Q: The target is an S1 motif domain-containing protein from Actinomycetes, with this sequence: MRPWRSVDGQFLYLPAGQDVWDQLRSRLQLGQQLTGTVVWVPNPRATGIGVDVDLPIGGFVDVFQLPHDTTRWPVVGTQMAFYVWWMDDRPQIRLLPADPHYRREDFDEWVLHEDTLAAAAYRAHHGTG

The starting minibinder is: MRLREIARKLRKLRRKLKRLRKEVEKNNSDEELIEAIKNLNQQLDEFEYTVDRYMKSPGVSPSVIKQFAKILKILIEIFEKILKKYRKKR

Predicted structure:
Amino acid sequence: MRPWRSVDGQFLYLPAGQDVWDQLRSRLQLGQQLTGTVVWVPNPRATGIGVDVDLPIGGFVDVFQLPHDTTRWPVVGTQMAFYVWWMDDRPQIRLLPADPHYRREDFDEWVLHEDTLAAAAYRAHHGTG
Amino acid sequence: MRLREIARKLRKLRRKLKRLRKEVEKNNSDEELIEAIKNLNQQLDEFEYTVDRYMKSPGVSPSVIKQFAKILKILIEIFEKILKKYRKKR
Repeated sequence: MRPWRSVDGQFLYLPAGQDVWDQLRSRLQLGQQLTGTVVWVPNPRATGIGVDVDLPIGGFVDVFQLPHDTTRWPVVGTQMAFYVWWMDDRPQIRLLPADPHYRREDFDEWVLHEDTLAAAAYRAHHGTG
Repeated sequence: MRLREIARKLRKLRRKLKRLRKEVEKNNSDEELIEAIKNLNQQLDEFEYTVDRYMKSPGVSPSVIKQFAKILKILIEIFEKILKKYRKKR
């Protein structure tokens, strides 16, 4: 059952339970690439986008990773690559768009100052390249 | 101006939205109003998670705090539009 679902005309996040998430989470790694389809974009575009990654747990891209120019956000239906950005006890995968076109305009500078384990992991994989 | 203050205001907004949702559902209000409330609630869920994650970080830049404040203002404006629409229908 897909975690981003339309219920009574409203798109909601209804993931599989914690036991499923705990098992899935143990098999995923930060920086792992996933293909996903954008399925939820709020109006107005304020918080981020929901992504179906063909798993019983859904993904989300936070607004801070997306372009400040909201006309550059991917539209619902867009299929694209993402990196696993962050995971914790909340049953949802935080994602980073793999294509720089769909990232904030100053991503390279911003990620240097982002003080999270996710940003540190990203820098470790890309900082010397 | 502080991330803790943003988090406090966000929790207040969620409580206001929860009360509004109960009232709207009790009065059998139209589907557009219910849909707007559910959309805002989903946005609050995502934003609260992000704010909480940043509150656990050792340092949060002023530019990030400014962005959080801008997003909070947008969410409050959405709530006020929903509330105004509900009051007009009563």

A: Every structure and binding outcome here comes from prediction rather than from measurement.

Q: What does Q43I do to the binder?

A: It is predicted to bind more weakly. Q43, on helix 2, rests against the target's W40, P42 and T47 and hydrogen-bonds to T47. Isoleucine keeps W40 and P42 but loses T47, suggesting that the polar tip matters.

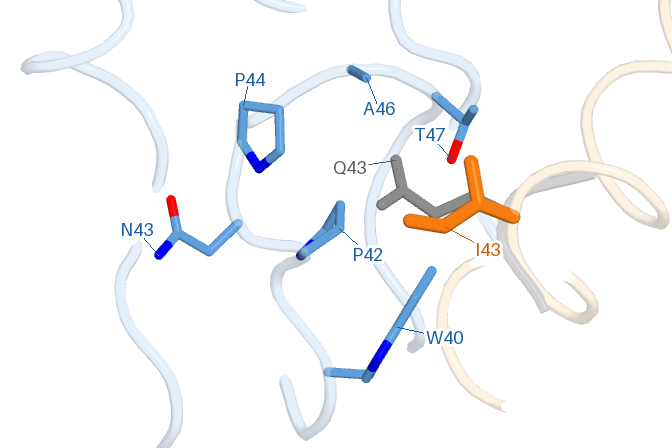
Q43I near the target's W40, P42 and T47, with the old side chain gray, the new one orange and target residues blue. Throughout, dashed lines are the polar contacts of just the one model drawn; the description keeps to bonds found in a majority of the models.

Q: What about D45L, F47E, T50D and R53P together?

A: This variant comes out far behind in the prediction, and the pose shifts. On helix 2, D50 pairs with the target's R90 and R94 but puts a negative charge beside its D62, where threonine made a hydrogen bond. P53 loses arginine's salt bridge to D62 and may distort the helix. No single edit can be blamed.

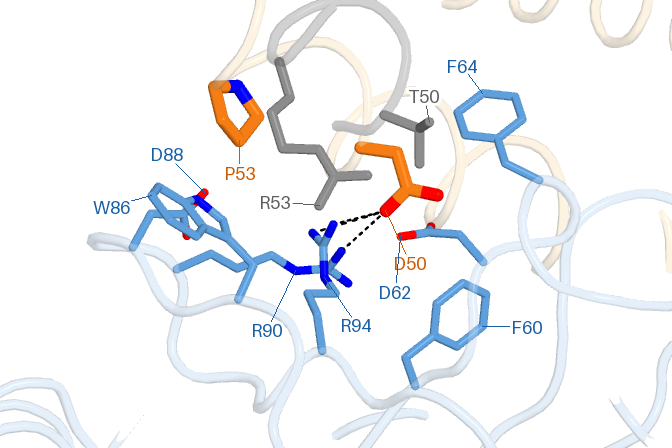
T50D and R53P with the target's D62, R90 and R94.

Q: And N39W, Q42Y, Q43T and I74M?

A: The set is predicted to be strongly deleterious. The original residues touch the target's Q10, W4, W40, T47 and A46, among others, but the variant has no reliable placement, so there are no new contacts to explain the loss.

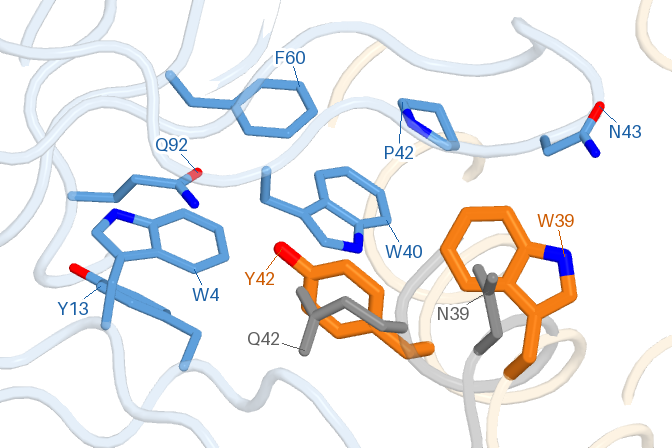
N39W and Q42Y with the target's W4, W40 and P42.

Q: How does I74R fare?

A: It comes out behind in the prediction. I74, on helix 3, leans on the target's A46. Arginine keeps that, reaches P44 and hydrogen-bonds to the backbone of the target's R45, so the contacts don't explain the result.

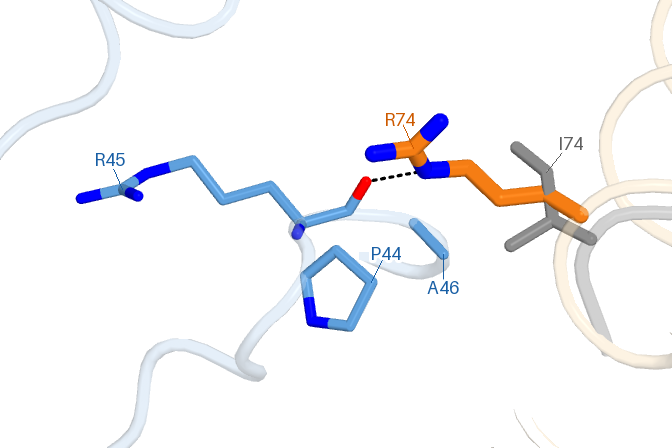
I74R beside the target's P44, R45 and A46.

Q: What happens next door with L75T?

A: The variant is predicted to bind more weakly. Leucine lies against the target's T47, which the shorter threonine no longer steadily reaches. The binder's Q43 also stops packing there, so leucine may help seat this region.

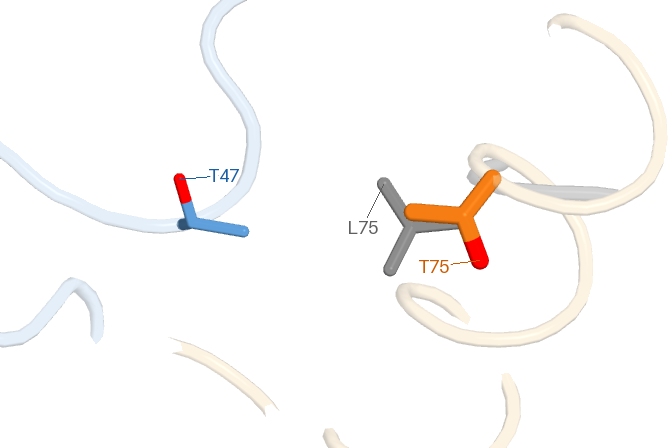
L75T opposite the target's T47.

Q: What does Q43L give?

A: It is predicted to be deleterious. Like isoleucine, leucine keeps the target's W40 and P42 and loses the hydrogen bond to T47. A purely hydrocarbon side chain seems a poor match here.

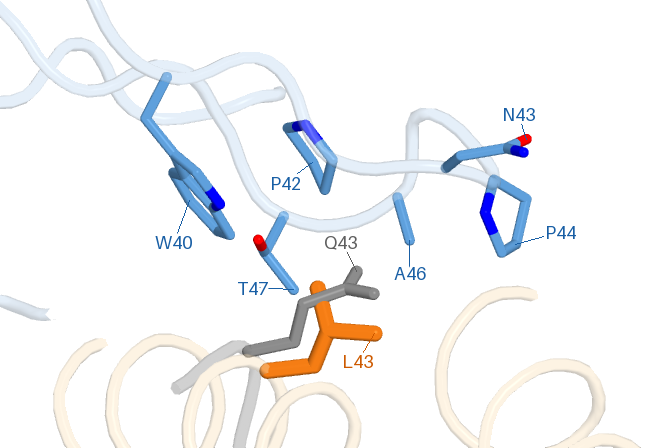
Q43L among the target's W40, P42 and T47.

Q: How about K38L, Q42E, P58F and F68V?

A: Together they come out behind in the prediction. E42 stays on the target's W40 but loses W4 and a hydrogen bond to the Y13 backbone. In the loop, F58 only grazes the target's D115, where proline sat snugly. L38 and V68 keep their partners, and the cost can't be assigned to one edit.

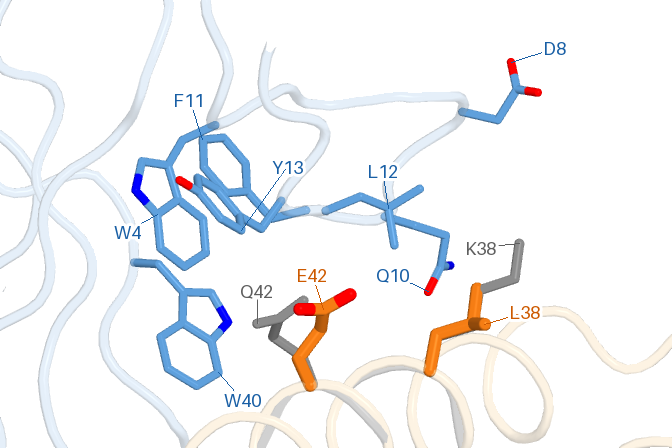
Q42E and K38L with the target's W4, Q10, Y13 and W40.

Q: And R53F, P58Y, I71V and L75A?

A: This variant is predicted to bind much more weakly. F53 trades the salt bridge with the target's D62 for packing on W86 and A118, while Y58 hardly reaches D115. A75 and the binder's Q43 both lose the target's T47. That echoes L75T, though the other edits may contribute.

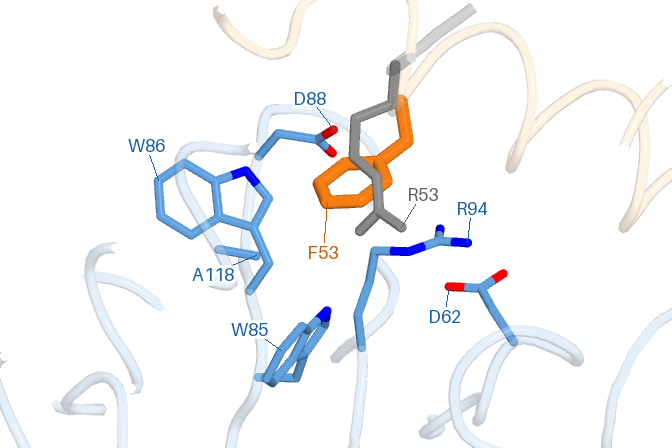
R53F near the target's D62, W86 and A118.

Q: What does E46Q do?

A: It is predicted to bind more tightly and becomes the parent. E46, on helix 2, forms salt bridges with the target's R90 and R94. Glutamine gives these up, still touches F60, and hydrogen-bonds to Q92 and R94; the binder's T50 also gains a hydrogen bond to R94. Burying a charge costs favorable contact with water, so a neutral amide may suit this site better.

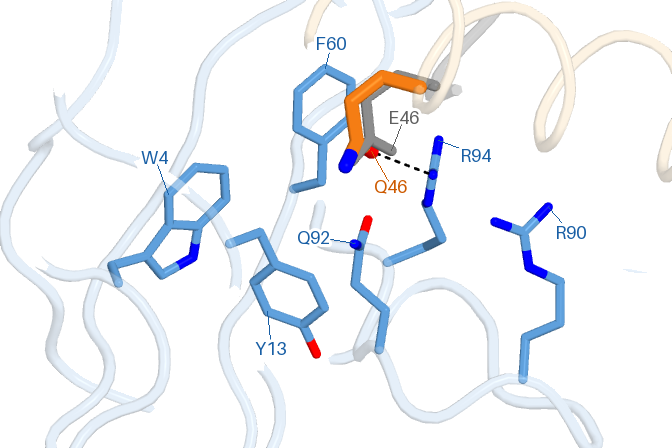
E46Q with the target's F60, R90, Q92 and R94.

Q: What follows from adding E48D, R53M, S57Q and V64R?

A: The variant comes out ahead in the prediction, so all four carry forward. D48 forms a salt bridge with the target's R90. M53 stays on W86, giving up the bridge to D62 but removing a positive charge near R94. In the loop, Q57 adds a hydrogen bond to the target's L117 backbone. On helix 3, R64 keeps the target's F64, reaches W110 and pairs with E114, despite nearby R104. Any of these could contribute.

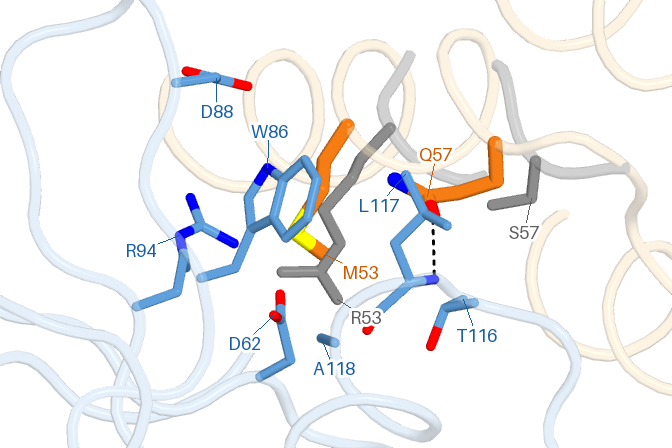
R53M and S57Q with the target's W86, R94, T116 and L117.

Q: What about M53F, Q67E, F68L and I71V?

A: The set is predicted to be neutral, and the parent stays. F53 extends from the target's W86 to T116 and A118, E67 pairs with R104, and positions 67, 68 and 71 all still touch the target's F64. Losses elsewhere, including the binder's Q46 hydrogen bond to the target's R94, may offset the gains.

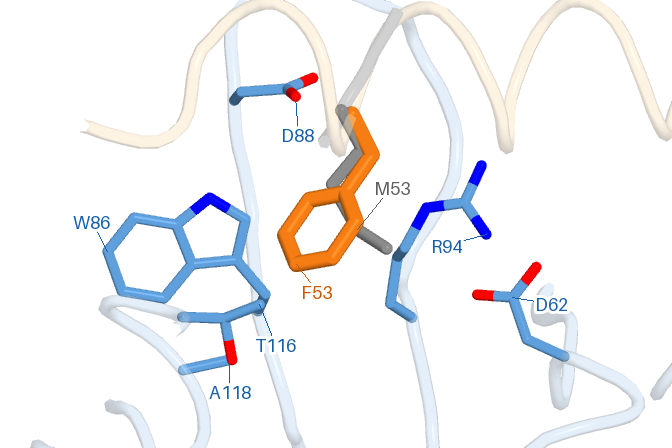
M53F against the target's W86, T116 and A118.

Q: And R2T, Q43H, I71V and I78L?

A: These come out level in the prediction and are not kept. Histidine reproduces glutamine's hydrogen bonds to the target's T47 and P44 backbone, which fits a preference for polarity at binder position 43. V71 and L78 keep their contacts, and position 2 has no steady partner.

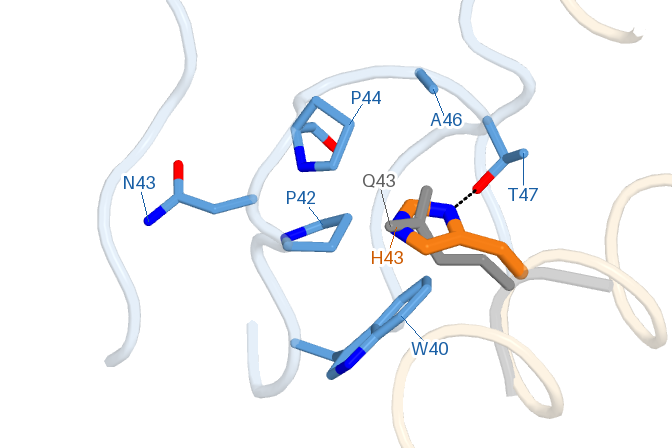
Q43H beside the target's W40, P44 and T47.

Q: How do D48N, M53K, G59S and I74F fare?

A: They are predicted to be strongly deleterious together. N48 loses the salt bridge to the target's R90, and K53, still on W86, returns a positive charge to the area near R94. Either might outweigh the closer packing of F74 on the target's P44 and A46.

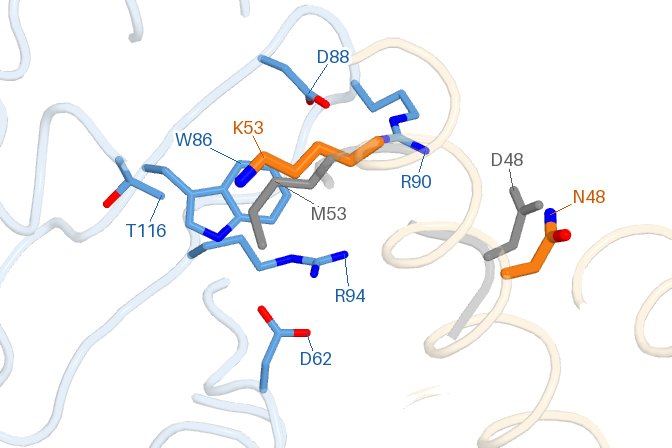
M53K and D48N with the target's W86, R90 and R94.

Q: What does G59S do alone?

A: It is predicted to be neutral and is not kept. Glycine and serine both just brush the target's D115 from the loop, so this edit by itself is unlikely to explain the previous variant's drop.

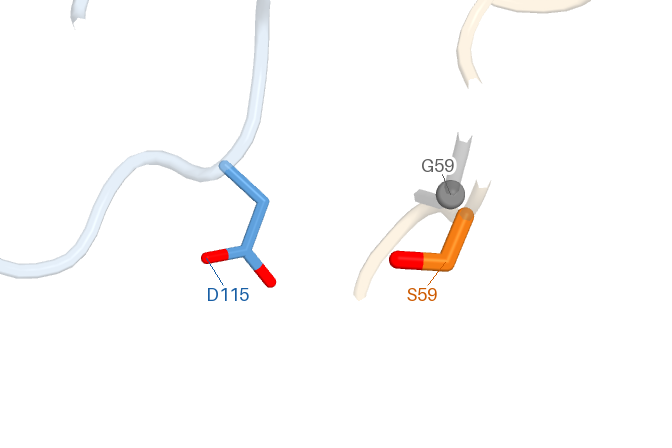
G59S near the target's D115.

Q: What about Q42W?

A: It is predicted to bind more weakly. Glutamine fits against the target's W4, L12 and W40, and tryptophan swaps L12 for Y13. Elsewhere, the binder's Q46 loses the target's W4 and its K56 loses a salt bridge to D88, so the bulky ring may disturb the wider fit.

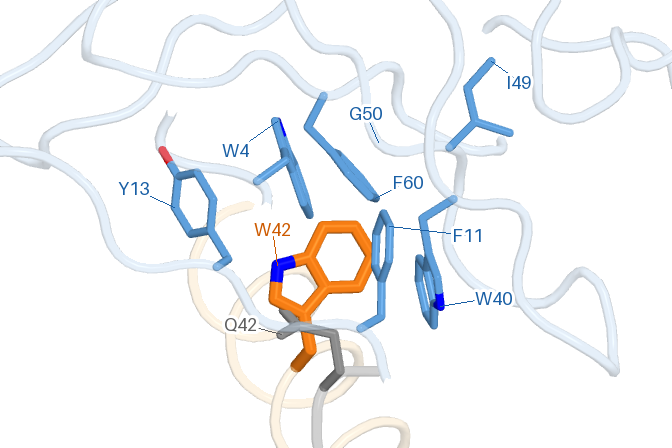
Q42W among the target's W4, Y13 and W40.

Q: And I78K?

A: It comes out about even in the prediction, leaving the parent unchanged. Both side chains touch the target's P44 from helix 3, probably because lysine's hydrocarbon stem can stand in for isoleucine.

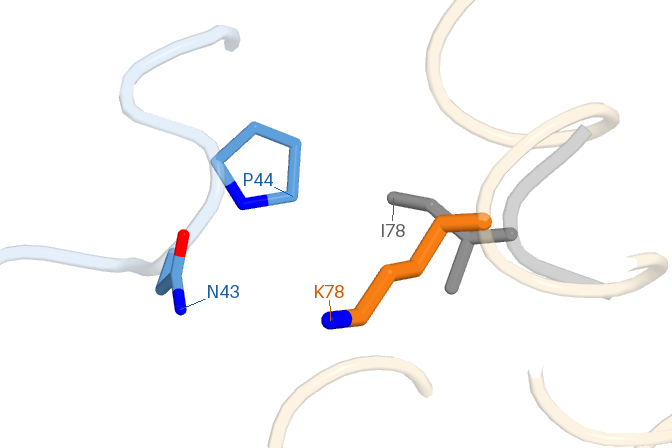
I78K beside the target's N43 and P44.

Q: What happens with Q42D, F47M, T50V and K56R?

A: The variant falls far behind in the prediction. The shorter D42 loses the target's W4 and L12, and V50 lacks the hydroxyl that bonded to D62 and R94. R56 switches from the target's D88 to D89 and approaches the like-charged R90. M47 gains packing on the target's T47. The lost contacts plausibly dominate, but none is tested alone.

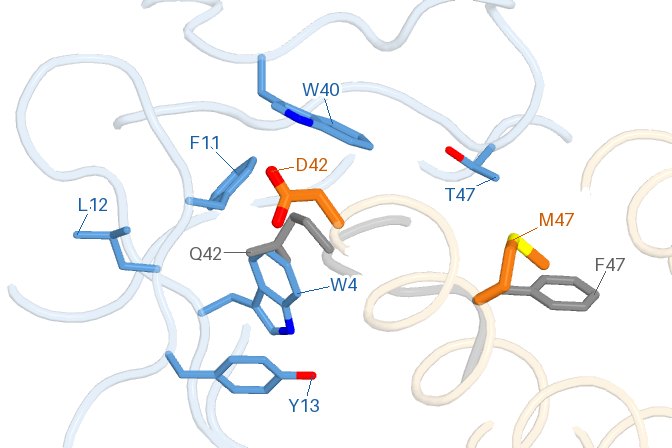
Q42D and F47M with the target's W4, L12, W40 and T47.

Q: What does N39E give?

A: It is predicted to be neutral and is not adopted. On helix 2, glutamate keeps asparagine's hydrogen bond to the target's N43 backbone, adds one to W40, and lies against W40 and P42. The extra contacts bring no clear predicted benefit.

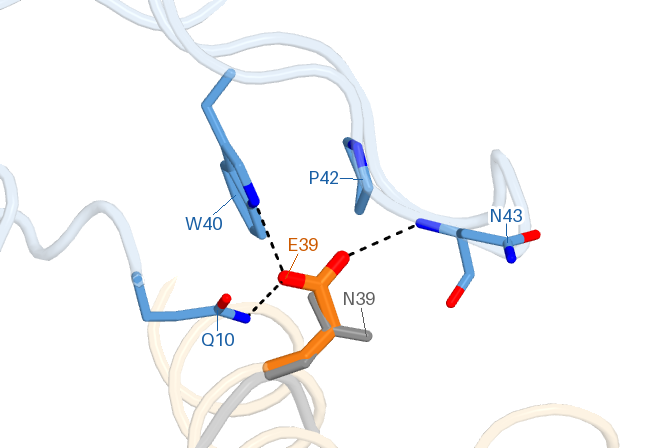
N39E with the target's W40, P42 and N43.

Q: And E35D, R64M, F68Y and I74T?

A: They come out level in the prediction, so the parent stands. M64 loses the target's W110 and the salt bridge to E114, but packs on F64 and E114 and removes a like charge near R104, possibly an even trade. Y68 stays on the target's F64, while D35 and T74 make little contact.

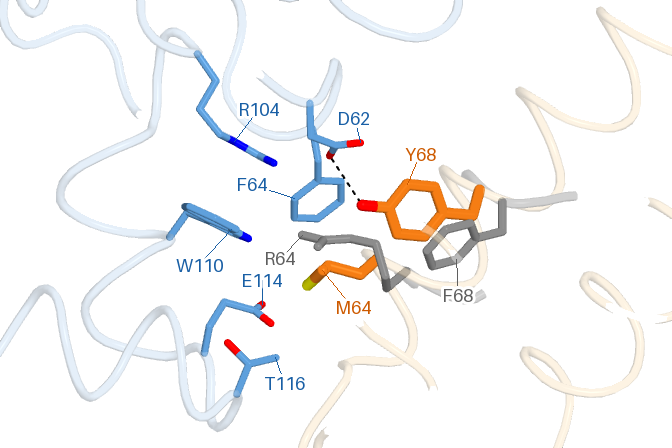
R64M and F68Y with the target's F64, R104, W110 and E114.

Q: Which design is best overall?

A: The one carrying E46Q, E48D, R53M, S57Q and V64R. It is predicted to bind much more tightly than the start, with a confidently modelled interface. Its sequence is: MRLREIARKLRKLRRKLKRLRKEVEKNNSDEELIEAIKNLNQQLDQFDYTVDMYMKQPGVSPSRIKQFAKILKILIEIFEKILKKYRKKR

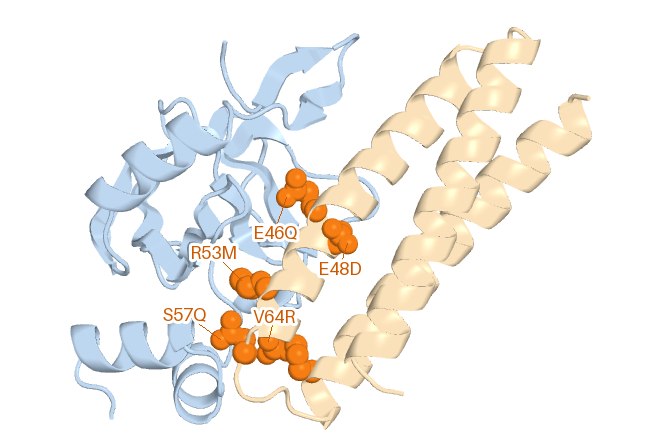
The final complex, with the target pale blue, the binder pale orange and side chains that differ from the start as orange spheres.

Q: What does this target want from a binder?

A: The predictions favor a helix 2 that combines packing with well-placed polar groups. Binder position 42 suits glutamine against the target's W4 and W40. Position 43 suits glutamine, or apparently histidine, bonding to the target's T47, and position 46 suits a neutral amide near Q92 and R94. Threonine at 50 links the target's D62 and R94, although its replacements appear only in combinations.

With the same caution, the predictions favor aspartate at 48 facing the target's R90, an uncharged, hydrophobic side chain at 53 on its W86, and glutamine at 57 reaching its L117 backbone. On helix 3, binder positions 64, 67, 68 and 71 surround the target's F64 and seem to tolerate some variety, while 75 favors leucine over the smaller residues tried.

The predictions argue against isoleucine or leucine at 43, tryptophan at 42, glutamate at 46 and arginine at 74. Acidic residues at 42, losing the hydroxyl at 50, and proline or lysine at 53 are also suspect, though only from grouped edits.